# Shaping a nanobody against coenzyme PQQ synthesis D

A phenylalanine stands out on this face of coenzyme PQQ synthesis D from Alphaproteobacteria, the lone aromatic residue in a largely helical site of aliphatic and polar side chains. The binder is a nanobody, and both chains are numbered sequentially, without an antibody numbering scheme.

Target: MSETAQAPGQGVGQGSGIVPRLPRGVRLKFDETRGQWLLLAPERLVKVDDIAVAILKRCDGVATIEAIVEDLAATFAADRAQIDADVRRLLNELAAKRMVDL

Starting nanobody: QVQLQESGGGLVQAGGSLRLSCAASGTISALNRMGWYRQAPGKERELVASIVSKNYTNYADSVKGRFTISRDNAKNTVYLQMNSLKPEDTAVYYCAVKKSFLTSTDDDYNYWGQGTQVTVSS

Folding the sequences together gives this model.
Amino acid sequence: MSETAQAPGQGVGQGSGIVPRLPRGVRLKFDETRGQWLLLAPERLVKVDDIAVAILKRCDGVATIEAIVEDLAATFAADRAQIDADVRRLLNELAAKRMVDL
Amino acid sequence: QVQLQESGGGLVQAGGSLRLSCAASGTISALNRMGWYRQAPGKERELVASIVSKNYTNYADSVKGRFTISRDNAKNTVYLQMNSLKPEDTAVYYCAVKKSFLTSTDDDYNYWGQGTQVTVSS
């Protein structure tokens, strides 16, 4: 009959969807000398294009993937389902590299 | 797997216009960047124009105001309208589609077409 300590109200339920974020120590940086964007992590670095940057700047630990997709679909004037597929593909690739938390 | 087929190249007098088309076979995502590059003899291949969407285009300085890139996602086709052509625009024009949002060397990151010749005579 032990009561477990309640978790902070940080959970993301099914109804809210996945809320992506950059892990601690992972950040975007524009390399002015080479004119390119980098996604930096403690043990690796990945070059990213400006579309990846647009997606990753919205990964703030608050917006759901659905909200990010709606905003990007409006920004690019493109079909939401296609944007959703592109966003999920990028985020899954980076999550596999431990450069995005899903 | 994406295959790209360019068309619309040819010989044209200076001041004239051409419209290049590039049809893609296979699936291309709405956010995959498509573009046109060109290579003149003895020179490195250079970006001419790229597009993600109507509101998200980029042009080389040498073609701004003269060339317009557009994209038709229903037809999987990218277009380059080239107006006010100059002899220095003479080159082989290549269509390209970026494979991924993660970048590396150009050769690793794009599907490429075979190229179409544009020749501008004075």

Every structure and outcome here comes from a prediction, with no assay behind it. Each variant is compared with the baseline, the best design up to that point.

## 1. L31V

As for L31V, the binder is predicted to end up binding worse. In CDR1, L31 lies against the target's I51, F76, I83 and D86, and its backbone hydrogen-bonds to D86. The valine variant cannot be placed reliably, so its contacts are unknown, but a shorter side chain plausibly underfills this hydrophobic patch.

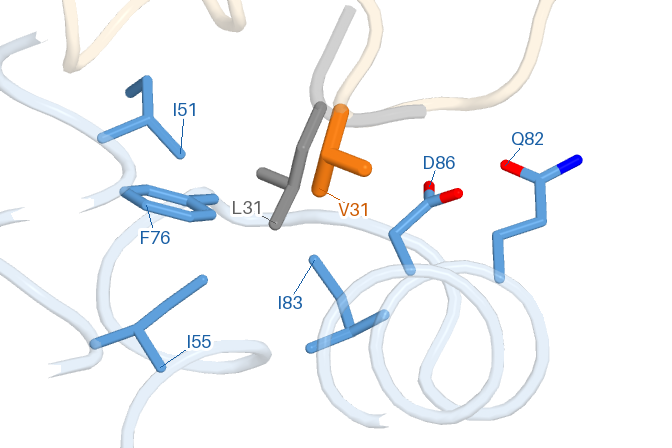
L31V near target I51, F76, I83 and D86, with the old side chain gray, the new one orange and target residues blue. Throughout, dashed lines are the polar contacts of just the one model drawn; the text counts only contacts that most of the models share.

## 2. S29E

The predicted outcome for S29E is a wash, and the baseline stands. This CDR1 serine hydrogen-bonds to the target's D86, whereas glutamate rests against D86 and brings like charges together. That looks unfavorable, and the contacts do not explain why it costs so little.

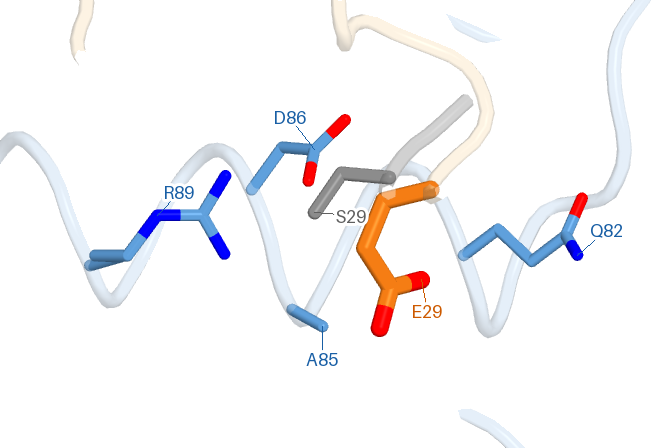
S29E with target Q82, D86 and R89.

## 3. A30V

A30V leaves the modelled interaction essentially undisturbed and is not kept. In CDR1, A30 touches the target's Q82 and makes a backbone hydrogen bond to D86. Valine loses that bond but reaches A78 as well as Q82, perhaps an even trade.

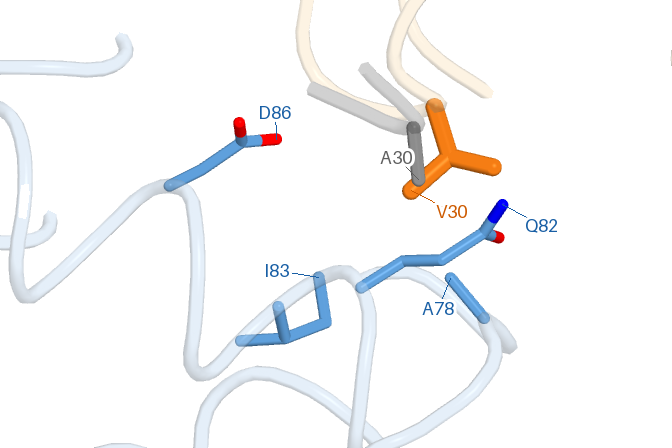
A30V with target A78, Q82, I83 and D86.

## 4. F101W

With F101W, binding rises sharply in the model, and this variant becomes the baseline. In CDR3, F101 pairs its backbone with the target's D49 and lies against I51, D86 and L90. Tryptophan keeps all of this and extends its packing to D49 and R89, while the binder's K54 picks up target A77. The broader indole probably covers hydrophobic surface, and the arginine's long side chain, that a phenyl ring leaves exposed.

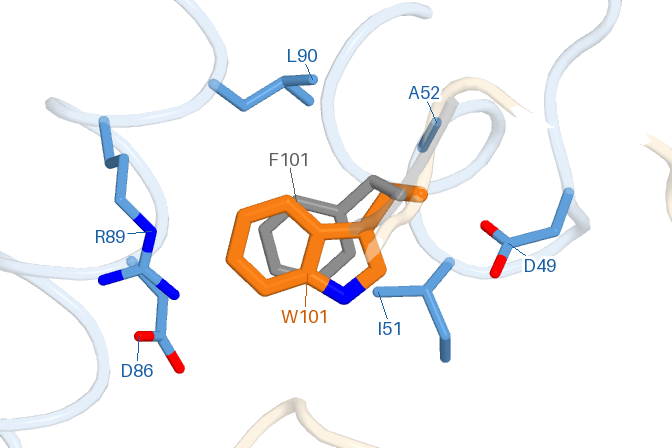
F101W with target D49, I51, D86, R89 and L90.

## 5. S100D

With S100D applied, predicted binding is reduced, so serine stays. Either side chain at this CDR3 position only grazes the target's D49. Repulsion between the aspartates is conceivable, but the contacts do not settle the cause.

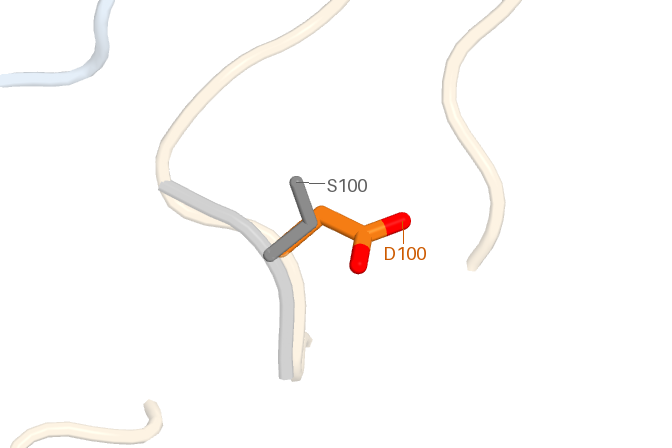
S100D, with no target residue near enough to draw.

## 6. T105G

T105G leaves the binder with weaker predicted binding and is dropped. T105, in CDR3, leans on the target's D49, while glycine makes no lasting contact. Removing the side chain gives up that packing and may also loosen the loop.

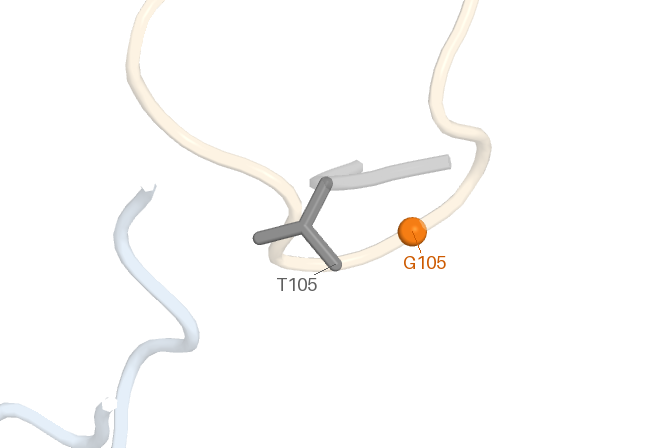
T105G, with the old binder overlaid on the new pose and no target residue near enough to draw.

## 7. N55S

Against the baseline, N55S is a predicted loss. This CDR2 asparagine hydrogen-bonds to the backbone of the target's T75; serine, presumably too short, no longer holds the target. The binder also loses the backbone bond from A30 to target D86 and the contact from K54 to target A77, suggesting that N55 helps seat both loops.

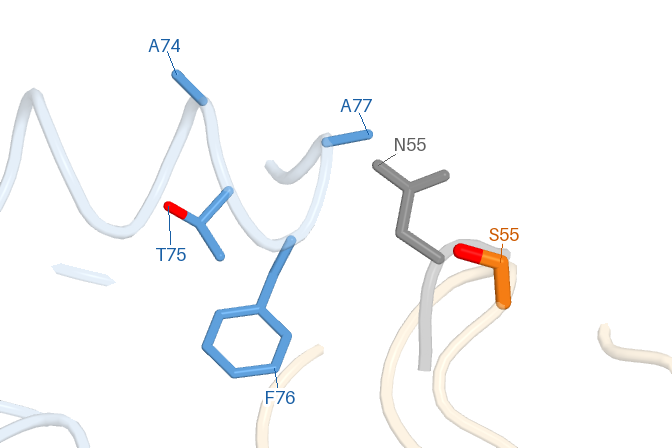
N55S with target T75, F76 and A77.

## 8. Y56H

Y56H leaves the computed interaction about as strong as before, and tyrosine stays. In CDR2, Y56 hydrogen-bonds to the target's D50 and sits against D50, I51 and F76. Histidine gives up the packing against D50 but keeps the rest, so a smaller polar ring seems able to do the same job.

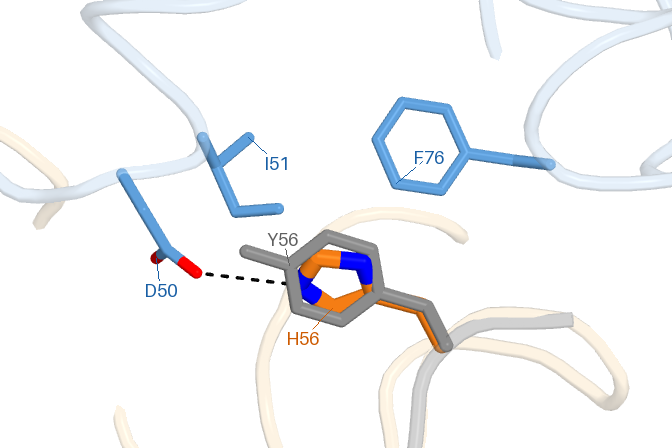
Y56H with target D50, I51 and F76.

## 9. Y56R

With Y56R, binding drops steeply in the model. Arginine might seem a natural partner for the target's D50, yet it loses both D50 and I51 and touches only F76. The binder's W101 gains target I55, but A30 leaves target Q82, and both A30 and L31 lose their backbone bonds to target D86. Taken with histidine, this suggests that a flat, hydrogen-bonding ring matters more here than positive charge.

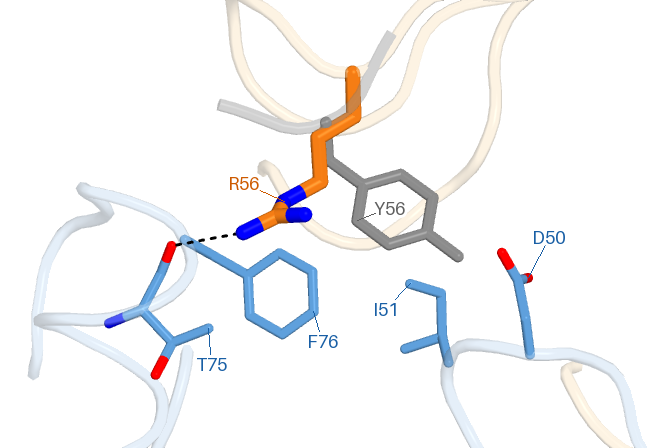
Y56R with target D50, I51 and F76.

## 10. S53G

With S53G applied, predicted binding is enhanced, making this the new baseline. The CDR2 serine touches the target's F76 and hydrogen-bonds to its backbone, whereas glycine merely brushes F76 and A78. However, the binder's K54 now pairs backbone to backbone with F76, and the backbone of A30 gains a bond to target Q82. Removing the side chain probably lets the main chain settle more snugly.

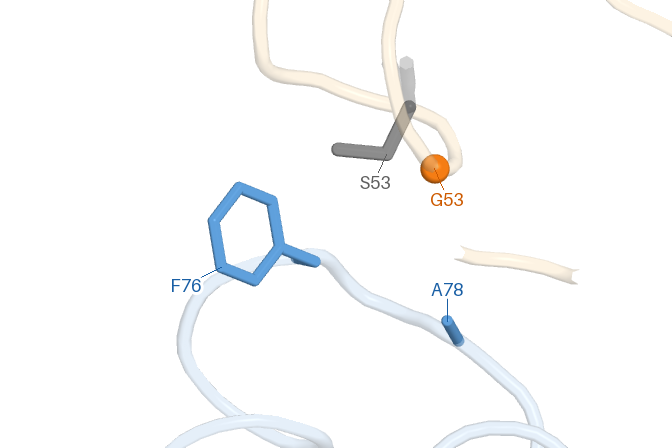
S53G with target F76 and A78.

## 11. G53R

As for G53R, the binder is expected to bind far worse, so glycine remains. Glycine sits lightly by the target's F76 and A78, and the arginine variant yields no trustworthy pose. Crowding is the likely cause, consistent with glycine outperforming even serine.

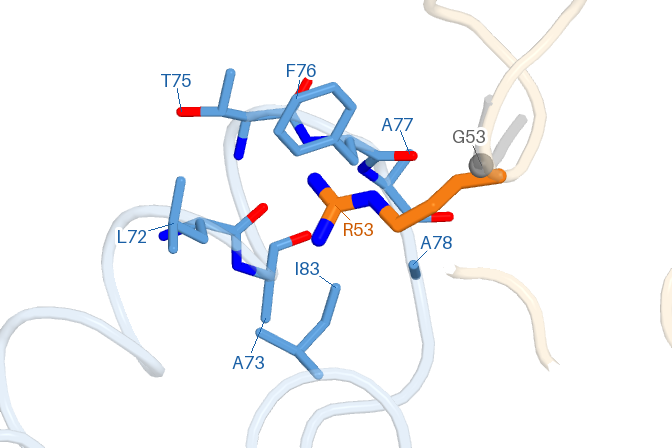
G53R overlaid on the earlier design's pose, with target T75, F76, A77, A78 and I83.

## 12. N32V

The predicted outcome for N32V is a gain, and it joins the baseline. This CDR1 asparagine just skims the target's D86, and valine skims D86 and R89. Next door, the binder's L31 gains target I55, while R33 loses a salt bridge to target D49 and W101 loses target A52. Valine may shape the loop so that L31 sits deeper, though these mixed changes leave the reason uncertain.

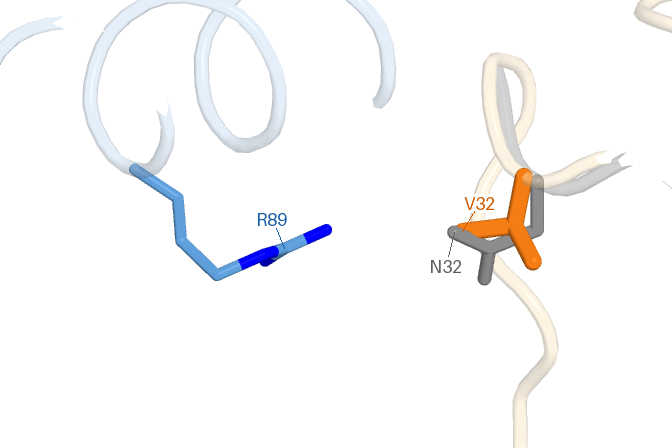
N32V with target R89.

## 13. N55W

N55W severely undermines the modelled interaction and is discarded. In this baseline, N55 bonds to the backbone of the target's T75 and also touches F76. Tryptophan lies against F76 and A77 but loses the hydrogen bond. As with serine, that missing bond is the likely problem, and extra surface does not make up for it.

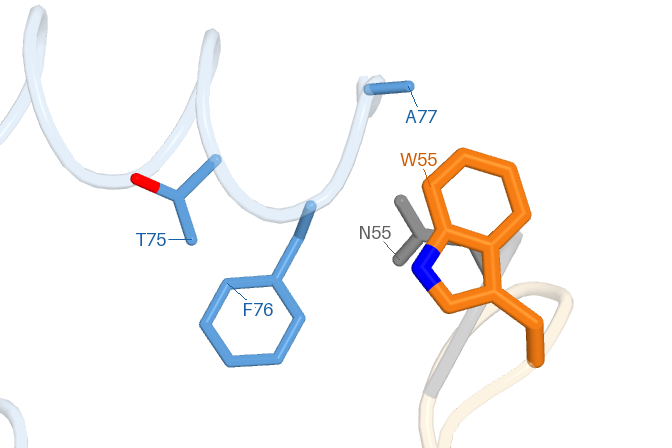
N55W with target T75, F76 and A77.

## 14. A30Q

With A30Q, binding falls heavily in the model. A30 now nestles against the target's Q82 and I83, with backbone bonds to Q82 and D86. Glutamine touches A78 and Q82 and bonds to Q82 and the D79 backbone, but gives up I83 and D86. The binder's S29 and N55 also lose their bonds to the backbones of target Q82 and T75, respectively, and L31 leaves target I55. Valine was tolerated on an earlier baseline, so glutamine's greater length may be what displaces the loop.

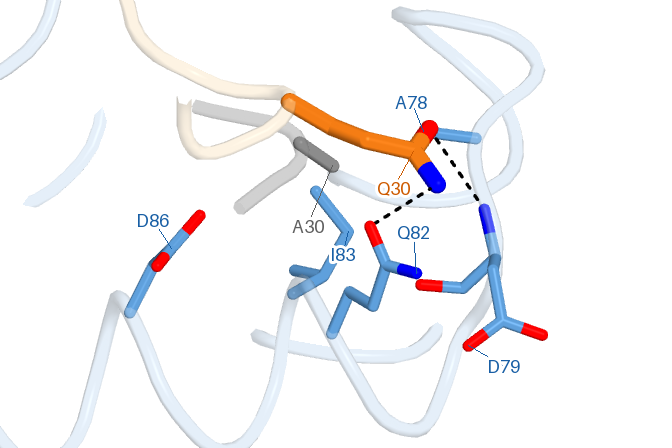
A30Q with target A78, D79, Q82, I83 and D86.

## 15. N55K

With N55K applied, binding is presumably reduced, and the baseline holds. Lysine trades the asparagine's hold on target T75 and F76 for contact with A77. The binder's K98 gains target D49, but S29 loses its bond to the target's Q82 backbone and Y56 stops packing against target D50. Serine, tryptophan and lysine all forfeit the T75 bond, which points to asparagine's particular reach and geometry.

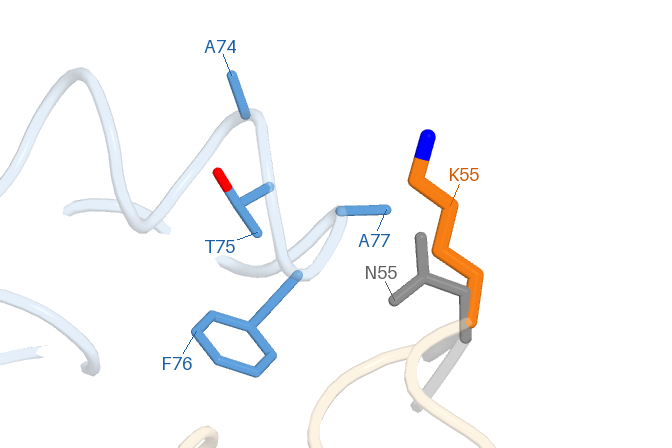
N55K with target T75, F76 and A77.

## 16. W101F

Going back to phenylalanine with W101F leaves predicted binding far worse. The smaller ring keeps the target's I51, D86 and L90, and the backbone bond to D49 survives, but packing against D49 and R89 disappears. Although the binder's K98 gains target D49, S29 and N55 lose their bonds to the target backbone, and Y56 its packing against target D50. The reversal supports the idea that the indole's breadth matters, even with the later edits present.

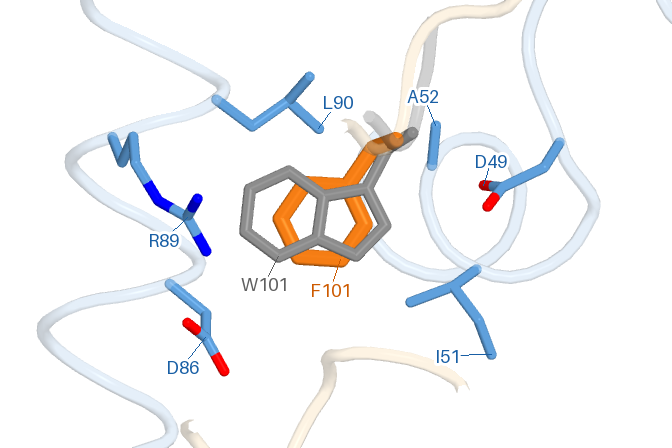
W101F with target D49, I51, D86, R89 and L90.

## What this target wants

The best design carries F101W, S53G and N32V. It is predicted to bind far better than the starting nanobody, with a confidently modelled interface.

Final nanobody: QVQLQESGGGLVQAGGSLRLSCAASGTISALVRMGWYRQAPGKERELVASIVGKNYTNYADSVKGRFTISRDNAKNTVYLQMNSLKPEDTAVYYCAVKKSWLTSTDDDYNYWGQGTQVTVSS

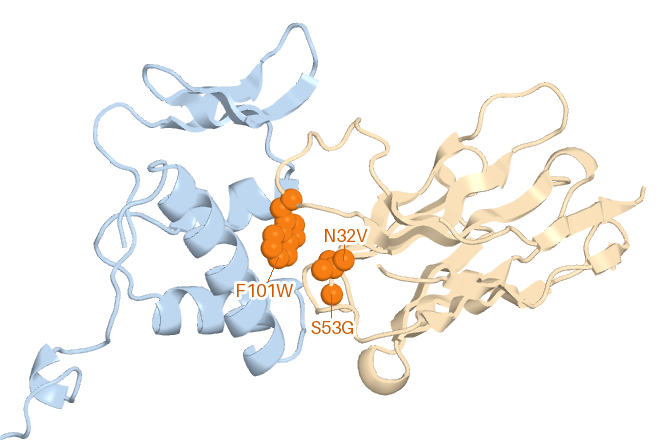
The final complex, with the target pale blue, the binder pale orange and side chains that differ from the start as orange spheres.

The predictions favor well-fitted hydrophobic side chains on the target's nonpolar patch. The binder's W101 spans target I51, L90 and R89 and gives the largest predicted gain, while L31 covers target I51, I55, F76 and I83. The binder's V52 and L102, never varied, add packing against target I51 and F76 and against target V46, L90 and L94, respectively.

Around this core, the models favor close backbone contact. On the binder, that means a compact residue at 30 beside target Q82 and D86, glycine at 53 beside target F76, and asparagine at 55 to reach the target's T75 backbone. Position 56 suits tyrosine or histidine, either of which bonds to target D50, and valine is preferred to asparagine at 32. The binder's R33 and K98 form salt bridges with target D50 and D49, respectively, though neither was tested.

The predictions argue against shrinking binder positions 31, 101 or 105, placing long side chains at 30 or 53, replacing N55, and introducing arginine at 56 or aspartate at 100. Charge alone is a poor guide here, and new side-chain contacts do not appear to repay the loss of hydrogen bonds that seat the loops.